A nanobody against a YbjN domain-containing protein

The target, from Pseudomonadota: MAIDLAEVSEFNDNALQVVERVVTAAKLQFEWFSSDDIAAEYKGRWGSYQLWFAVRKDVQVMHVSCGLDLHVSEAKFGDLYPLLAKINERLWLGHFDVWHEEGQPNWRHAVVFREGPVPNDQQISEIVGAAIDDCERYFPAFREVLQCGTDPDIALAAAITDTIGEA

The starting nanobody: QVQLQESGGGLVQAGGSLRLSCAASGRTIFIRRIGWFRQAPGTEREFVAAISSNSGNTYYADSVKGRFTISIDKAKNTVYLQMNSLKPEDTAVYYCAASVNPMDPYEYIYWGQGTQVTVSS

Here is the predicted structure of the unmutated complex.
Amino acid sequence: MAIDLAEVSEFNDNALQVVERVVTAAKLQFEWFSSDDIAAEYKGRWGSYQLWFAVRKDVQVMHVSCGLDLHVSEAKFGDLYPLLAKINERLWLGHFDVWHEEGQPNWRHAVVFREGPVPNDQQISEIVGAAIDDCERYFPAFREVLQCGTDPDIALAAAITDTIGEA
Amino acid sequence: QVQLQESGGGLVQAGGSLRLSCAASGRTIFIRRIGWFRQAPGTEREFVAAISSNSGNTYYADSVKGRFTISIDKAKNTVYLQMNSLKPEDTAVYYCAASVNPMDPYEYIYWGQGTQVTVSS
């Protein structure tokens, strides 16, 4: 093996260049906010989703988040937590959480690539797709619990049924 | 690619009021918070107030609580700082700043040019 691993690593170090290619190919509106951050907007069925991609170069981790266009008042956090738990046990990739200070439900995922190559285009495309698909699938359940006071089990069951009916 | 422009500064007597404005333009949909900071000569820049774009939640430095009120007009992409009961200690250049990082809402990376507020005794 004649390839210098340090040179290969430097050539492949910027995972956000991969993100840029993927969001460009998907025709998303996006912007670099620093050398370490990209934000993109996806206009979905229920509203706009704000994607955020951030890299911590010192530990070579990329964090992906996708914010839902919903507000969680302090009085509603207790209603939200059972729904989060029930949704998250069904997910293979990522998980839903809430930014308490902002009052915003969001989808989150982290990718570690230390000691290995940065994620490739297909891997990033799968992560973006999962974020959007999960947000699209479960947004109505969040809305029902937060705005209508619907029981989390009922709200979740309706979201699962709607997804099956649309497939 | 967010740009911020402050206005509304000036000279006012102690006990008086001023309203500062911060107009945001560009890719404003990514803004998480807009805040006000101030800096007097020979001091470090200090936090004054902030408002969350999504929730409307407000945050104030202890030194201004009860005297200053921050608000947002989302239709105009403009944040206001209403400053009442002004004191000579409030004399400073006031800067508007924007945060976009959802993981660190206190990281402000876009800054305006500043507007001078002078409170005379």

The site was a stretch of the target's strands, with aromatic residues such as Phe33, Trp52 and Trp99 among polar ones, together with nearby loops and a short helix carrying Glu101 and Glu102. Every structure and outcome here reflects a computer's prediction rather than a laboratory result. Residues are numbered sequentially along each chain, without an antibody scheme. Each step altered the best design so far, the template, beginning with a nanobody that had no reliable pose.

The first step was Y59N/N101M, in CDR2 and CDR3, where neither original residue had a defined partner. The predicted effect on binding was negative. The variant also lacked a settled pose, so no contacts explained the result, and the template stayed.

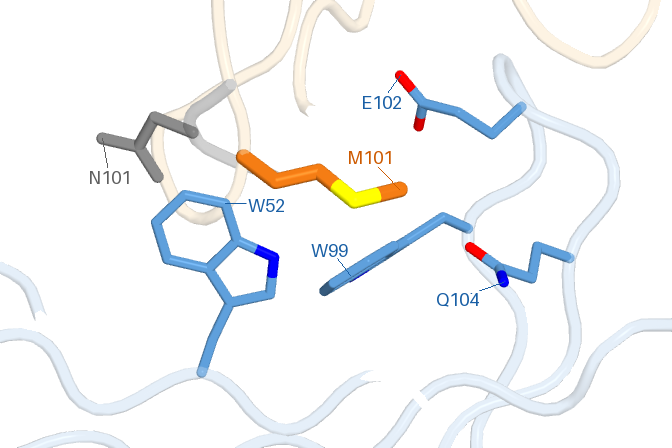
N101M near target Trp52, Trp99, Glu102 and Gln104, with the old side chain gray, the new one orange and target residues blue. Each close-up shows one of several predicted models, with close polar atoms joined by dashes; some don't hold up in repeat predictions, and the text doesn't count them.

Next came N54R/Y59W, at two CDR2 positions without established contacts. Modelled binding was enhanced, and this became the template. Arg54 formed a salt bridge with target Asp69 and a hydrogen bond to Gln50, while Trp59 lay against target Glu101. A positive charge plausibly suited this acidic region, though either substitution could have helped.

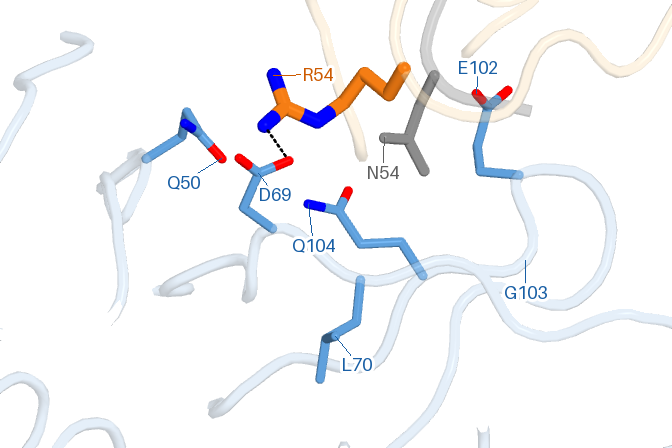
N54R with target Gln50, Asp69, Leu70 and Gln104.

R54L/S55P/P102V replaced that arginine, a serine that touched target His71 and bonded to the Glu102 backbone, and a CDR3 proline resting on target Trp52 and Trp99. The predicted outcome was a loss of affinity. The pose became uncertain, perhaps because leucine and proline could not supply the lost polar bonds, and the variant was dropped.

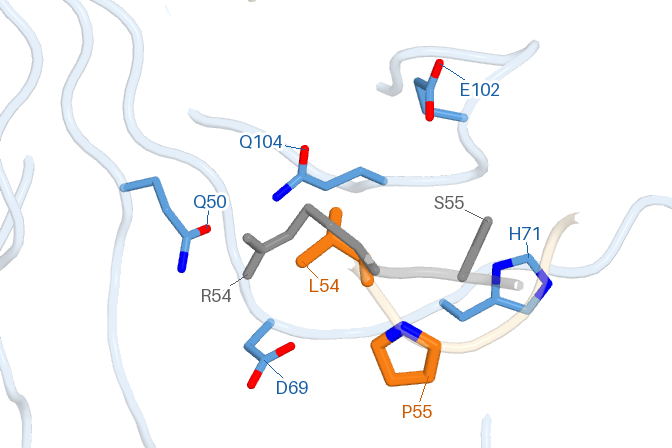
R54L/S55P with target Gln50, Asp69, His71 and Glu102.

I109L/Y110M changed the end of CDR3, where the isoleucine grazed target Phe33 and the tyrosine leaned on it. Relative to the template, the pair strengthened the predicted association and was kept. Leu109 reached target Phe33 and Trp52, Met110 stayed on Phe33, and the binder's Val2 gained contacts with Glu31 and Phe33. Closer packing around the exposed ring was a likely reason.

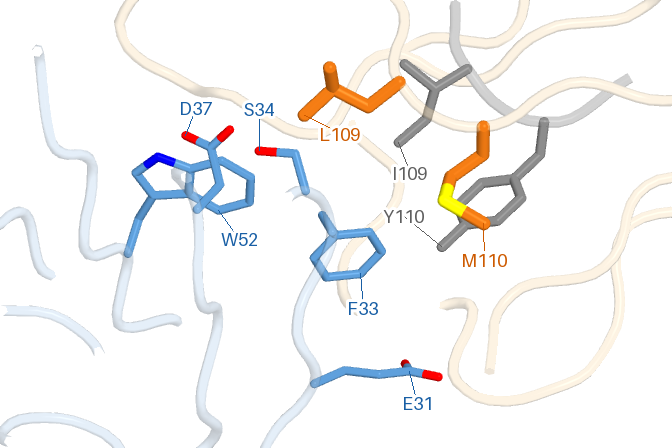
I109L/Y110M with target Glu31, Phe33, Asp37 and Trp52.

In R32Y/L109Q, the outgoing CDR1 arginine had rested on target Trp99 and bonded to Gln104, while the leucine had covered Phe33 and Trp52. Binding was predicted to be much weaker. No reliable pose remained to show why, and the template was retained.

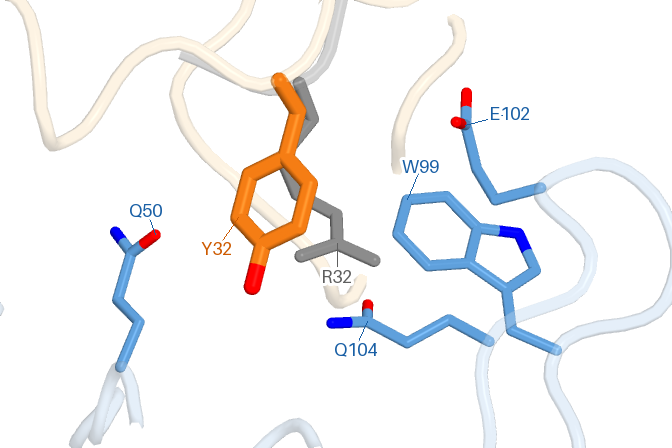
R32Y with target Gln50, Trp99, Glu102 and Gln104.

R32Y/D104A replaced the same arginine, along with a CDR3 aspartate that had no lasting contact. Incorporating the pair was expected to boost affinity, and both were carried forward. Tyr32 lay against target Glu102 and Gln104, preserving a hydrogen bond to the latter, while Ala104 had no steady partner. Removing a negative charge may have helped against an acidic target. Evidently, the effect of R32Y depended on its company.

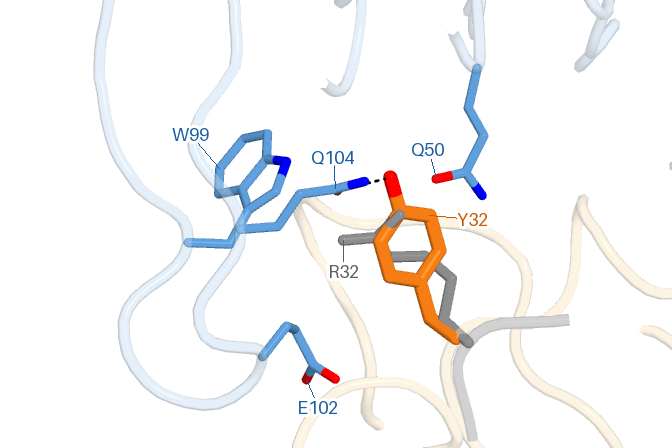
R32Y beside target Trp99, Glu102 and Gln104.

R33F/L109Y exchanged a CDR1 arginine, salt-bridged to target Glu101 and Glu102, and the leucine on Phe33. The predicted effect was strongly negative, and the pair was discarded. The pose was no longer dependable. Phenylalanine could not pair with the glutamates, a plausible cost, although the bulkier tyrosine may also have interfered.

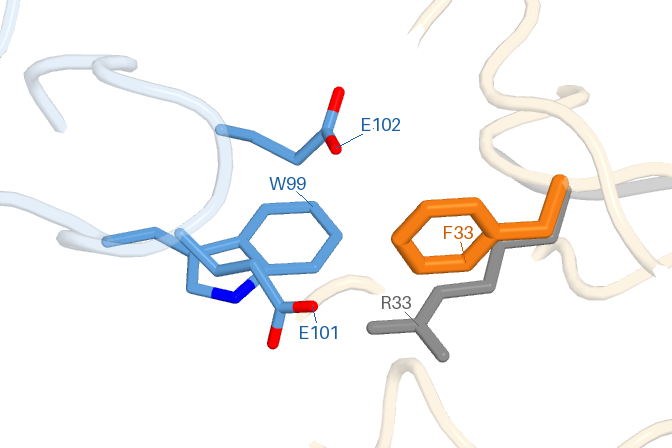
R33F with target Trp99, Glu101 and Glu102.

V100A/L109Q altered two CDR3 residues that both touched target Phe33. Computed binding was enhanced, giving a new template. Ala100 still met Phe33, and Gln109 gained a hydrogen bond to target Asp37. Tyr32 and Gln109 had fared badly together earlier, so the alanines now at binder positions 100 and 104 probably helped accommodate them.

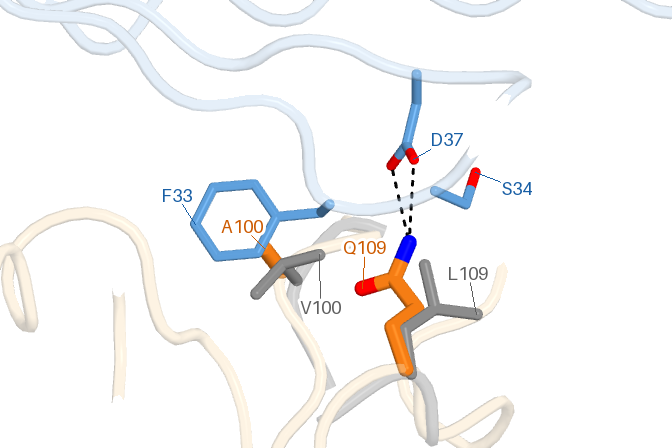
V100A/L109Q with target Phe33, Ser34 and Asp37.

R27Q/S55M/N101Q touched all three loops. Arg27 had engaged target Gln29 and Glu31, Ser55 the Glu101 backbone and Glu102, and Asn101 the Trp52 ring. The prediction was a large loss of affinity, so none was kept. Gln27 met target Glu31 without a salt bridge, Met55 shifted to Gln104, and Gln101 added bonds to Ser65 and Trp99. Those gains apparently did not repay the lost polar contacts, or the binder's Pro102 leaving Trp52.

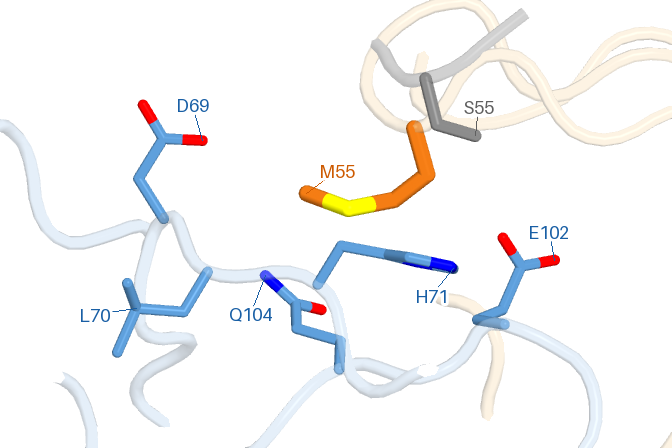
S55M with target Asp69, His71, Glu102 and Gln104, the old binder laid onto the new pose.

Y32L/Q109M replaced the tyrosine on target Glu102 and Gln104 and the glutamine bonded to Asp37. Relative to the template, it weakened the modelled association and was set aside. Leu32 only brushed Glu102, while Met109 touched Phe33, Asp37 and Trp52. Both hydrogen bonds were gone, which the added packing seemingly could not offset.

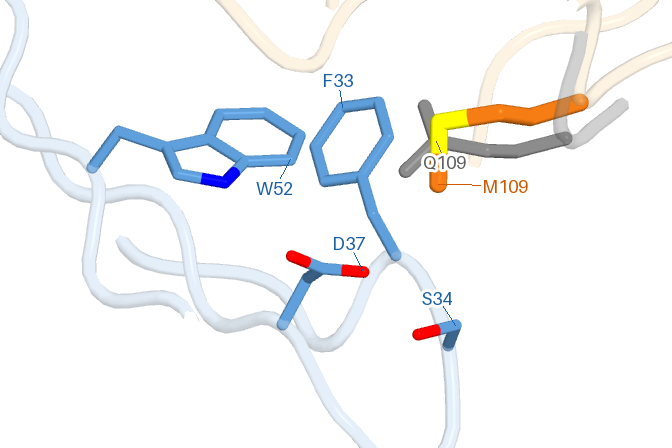
Q109M with target Phe33, Asp37 and Trp52.

Y32W/M103A changed that tyrosine again, plus a CDR3 methionine spanning target Trp52, His63 and Trp99. Predicted binding fell sharply, and the template stood. Trp32 reached Trp99 but made no hydrogen bond to Gln104, and Ala103 touched only Trp52. The binder's Ser55 and Gln109 also lost their bonds, suggesting that the changes in bulk had disturbed the wider fit.

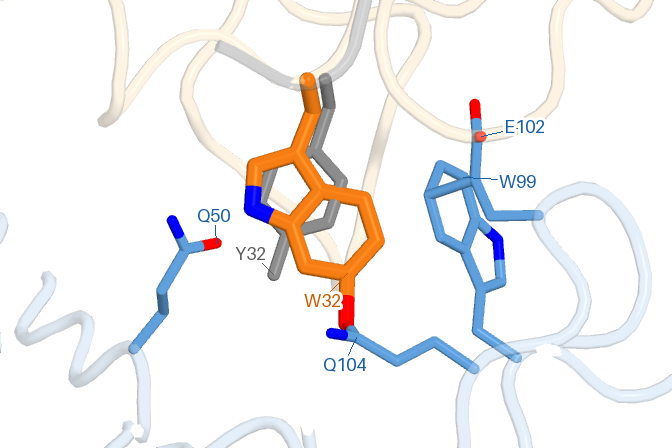
Y32W with target Gln50, Trp99, Glu102 and Gln104.

F30L/S55R replaced the binder's CDR1 phenylalanine, which lay across target Phe30, Glu31, Phe33 and Ala39 through Glu41, and the serine at the helix. Incorporating these was expected to reduce affinity greatly, and they were rejected. Leu30 no longer reached target Phe30. Arg55 touched His71 and Glu102 and bonded to the His100 backbone instead of Glu101, while the binder's Gln109 released Asp37. Either the lost ring or the longer side chain could have been responsible.

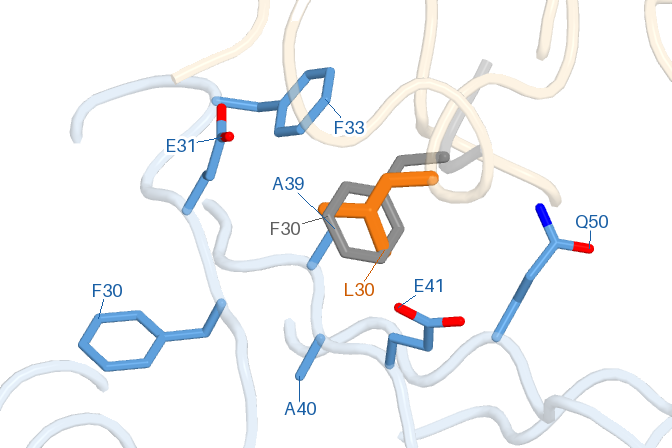
F30L with target Phe30, Glu31, Phe33, Ala39, Ala40 and Glu41.

F30Y/R54Q revisited that phenylalanine and the arginine, which then contacted target Gln50 and Gln104. The predicted effect was strongly negative, leaving the template unchanged. Tyr30 kept the ring's contacts and added bonds to the backbone of target Gln29 and Phe30, and Gln54 still bonded to Gln50. The contacts explained little, although losing a positive charge near acidic residues may have mattered.

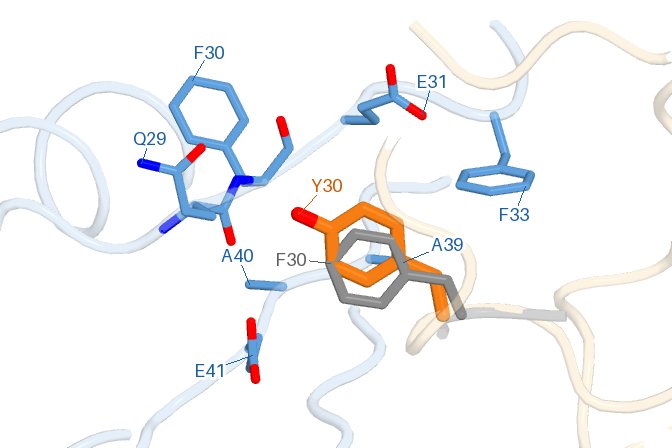
F30Y with target Gln29, Phe30, Glu31, Phe33 and Glu41.

I34V/S53W/E107K changed a residue in each loop, none in steady contact with the target. Modelled binding was enhanced, and all three were adopted. The new residues made no lasting contacts either, but the binder's Arg54 regained bonds to target Asp69 and the Leu70 backbone. The benefit was presumably indirect, through loop shape or a more positive overall charge.

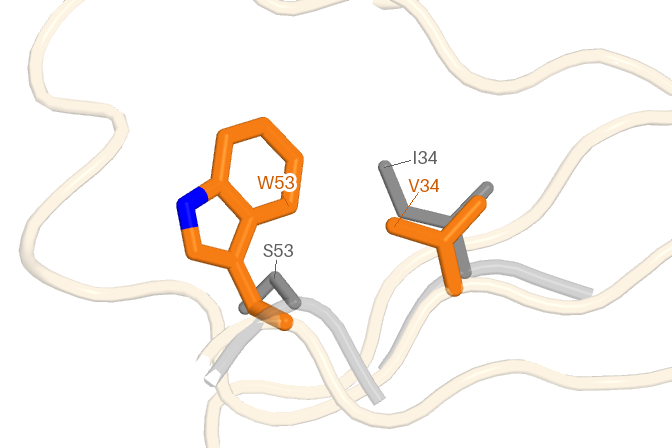
I34V/S53W, with no target residue close enough to be drawn.

S52R/M110F replaced a CDR2 serine hydrogen-bonded to target Glu102 and the methionine on Phe33. The predicted outcome was a large loss of affinity, and neither was kept. The pose became unreliable. Arginine's charge should suit a glutamate, so crowding at one or both positions seemed the likelier cause.

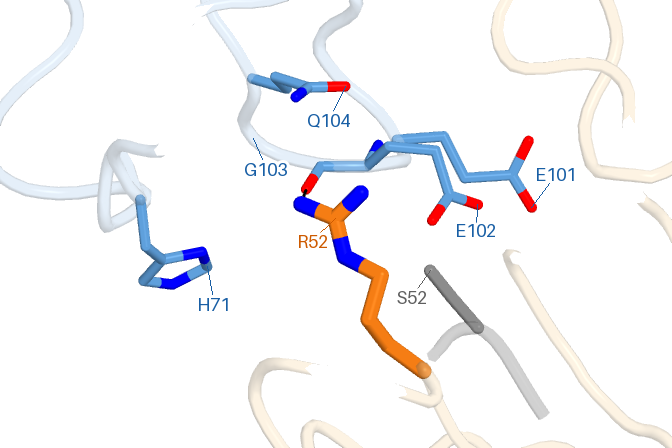
S52R with target His71, Glu101, Glu102 and Gln104.

S52H/N101Y changed the same serine and the CDR3 asparagine on target Trp52. Relative to the template, it greatly weakened the predicted association and was dropped. His52 kept a bond to Glu102, and Tyr101 spread across Trp52, Ser65 and Trp99, while the binder's Val2 lost its backbone bond to Glu31. The larger side chains may have shifted the binder, though the contacts gave no clear answer.

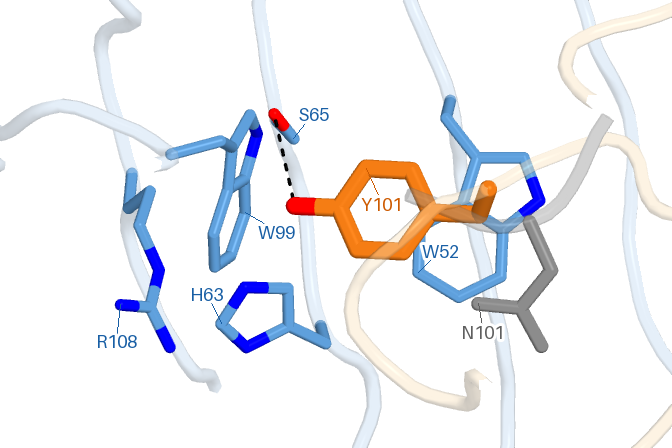
N101Y with target Trp52, His63, Ser65, Trp99 and Arg108.

The best design was therefore the template that incorporated I34V/S53W/E107K, with a confidently modelled interface and far better predicted binding than the start. It carried R32Y/I34V/S53W/N54R/Y59W/V100A/D104A/E107K/I109Q/Y110M.

Its sequence was: QVQLQESGGGLVQAGGSLRLSCAASGRTIFIYRVGWFRQAPGTEREFVAAISWRSGNTWYADSVKGRFTISIDKAKNTVYLQMNSLKPEDTAVYYCAASANPMAPYKYQMWGQGTQVTVSS

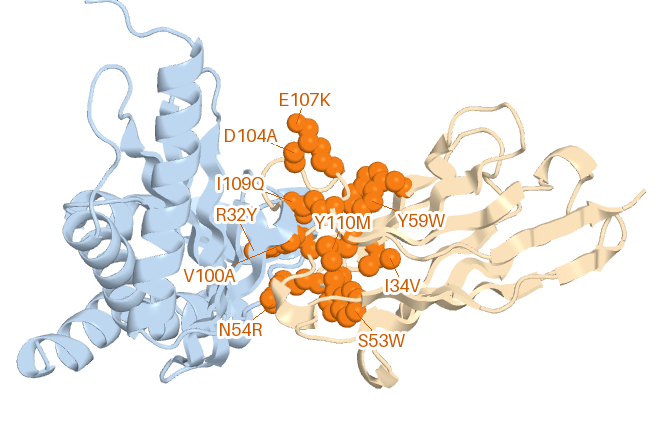
The final complex, target pale blue and binder pale orange, with side chains that differ from the start as orange spheres.

What did this target want? At its acidic region, the predictions favored arginines at binder positions 33 and 54, facing Glu101, Glu102 and Asp69, and small serines at 52 and 55, bonding to the helix. Tyrosine at binder position 32 supplied both packing and a hydrogen bond to target Gln104. Along the strands, they favored the binder's Phe30 over the target's Phe33 and Ala39 through Glu41, with Arg27 nearby. From CDR3, they favored Pro102 and Met103 on target Trp52 and Trp99, Ala100 and Met110 on Phe33, and, in that setting, Gln109 bonded to Asp37.

The predictions disfavored variants that removed the arginines at binder positions 27, 33 or 54, enlarged residues 52, 55 or 101, replaced the phenylalanine at 30, or trimmed Met103. Because substitutions always came in groups, these preferences remained inferences, and extra contacts alone were no guarantee of better predicted binding.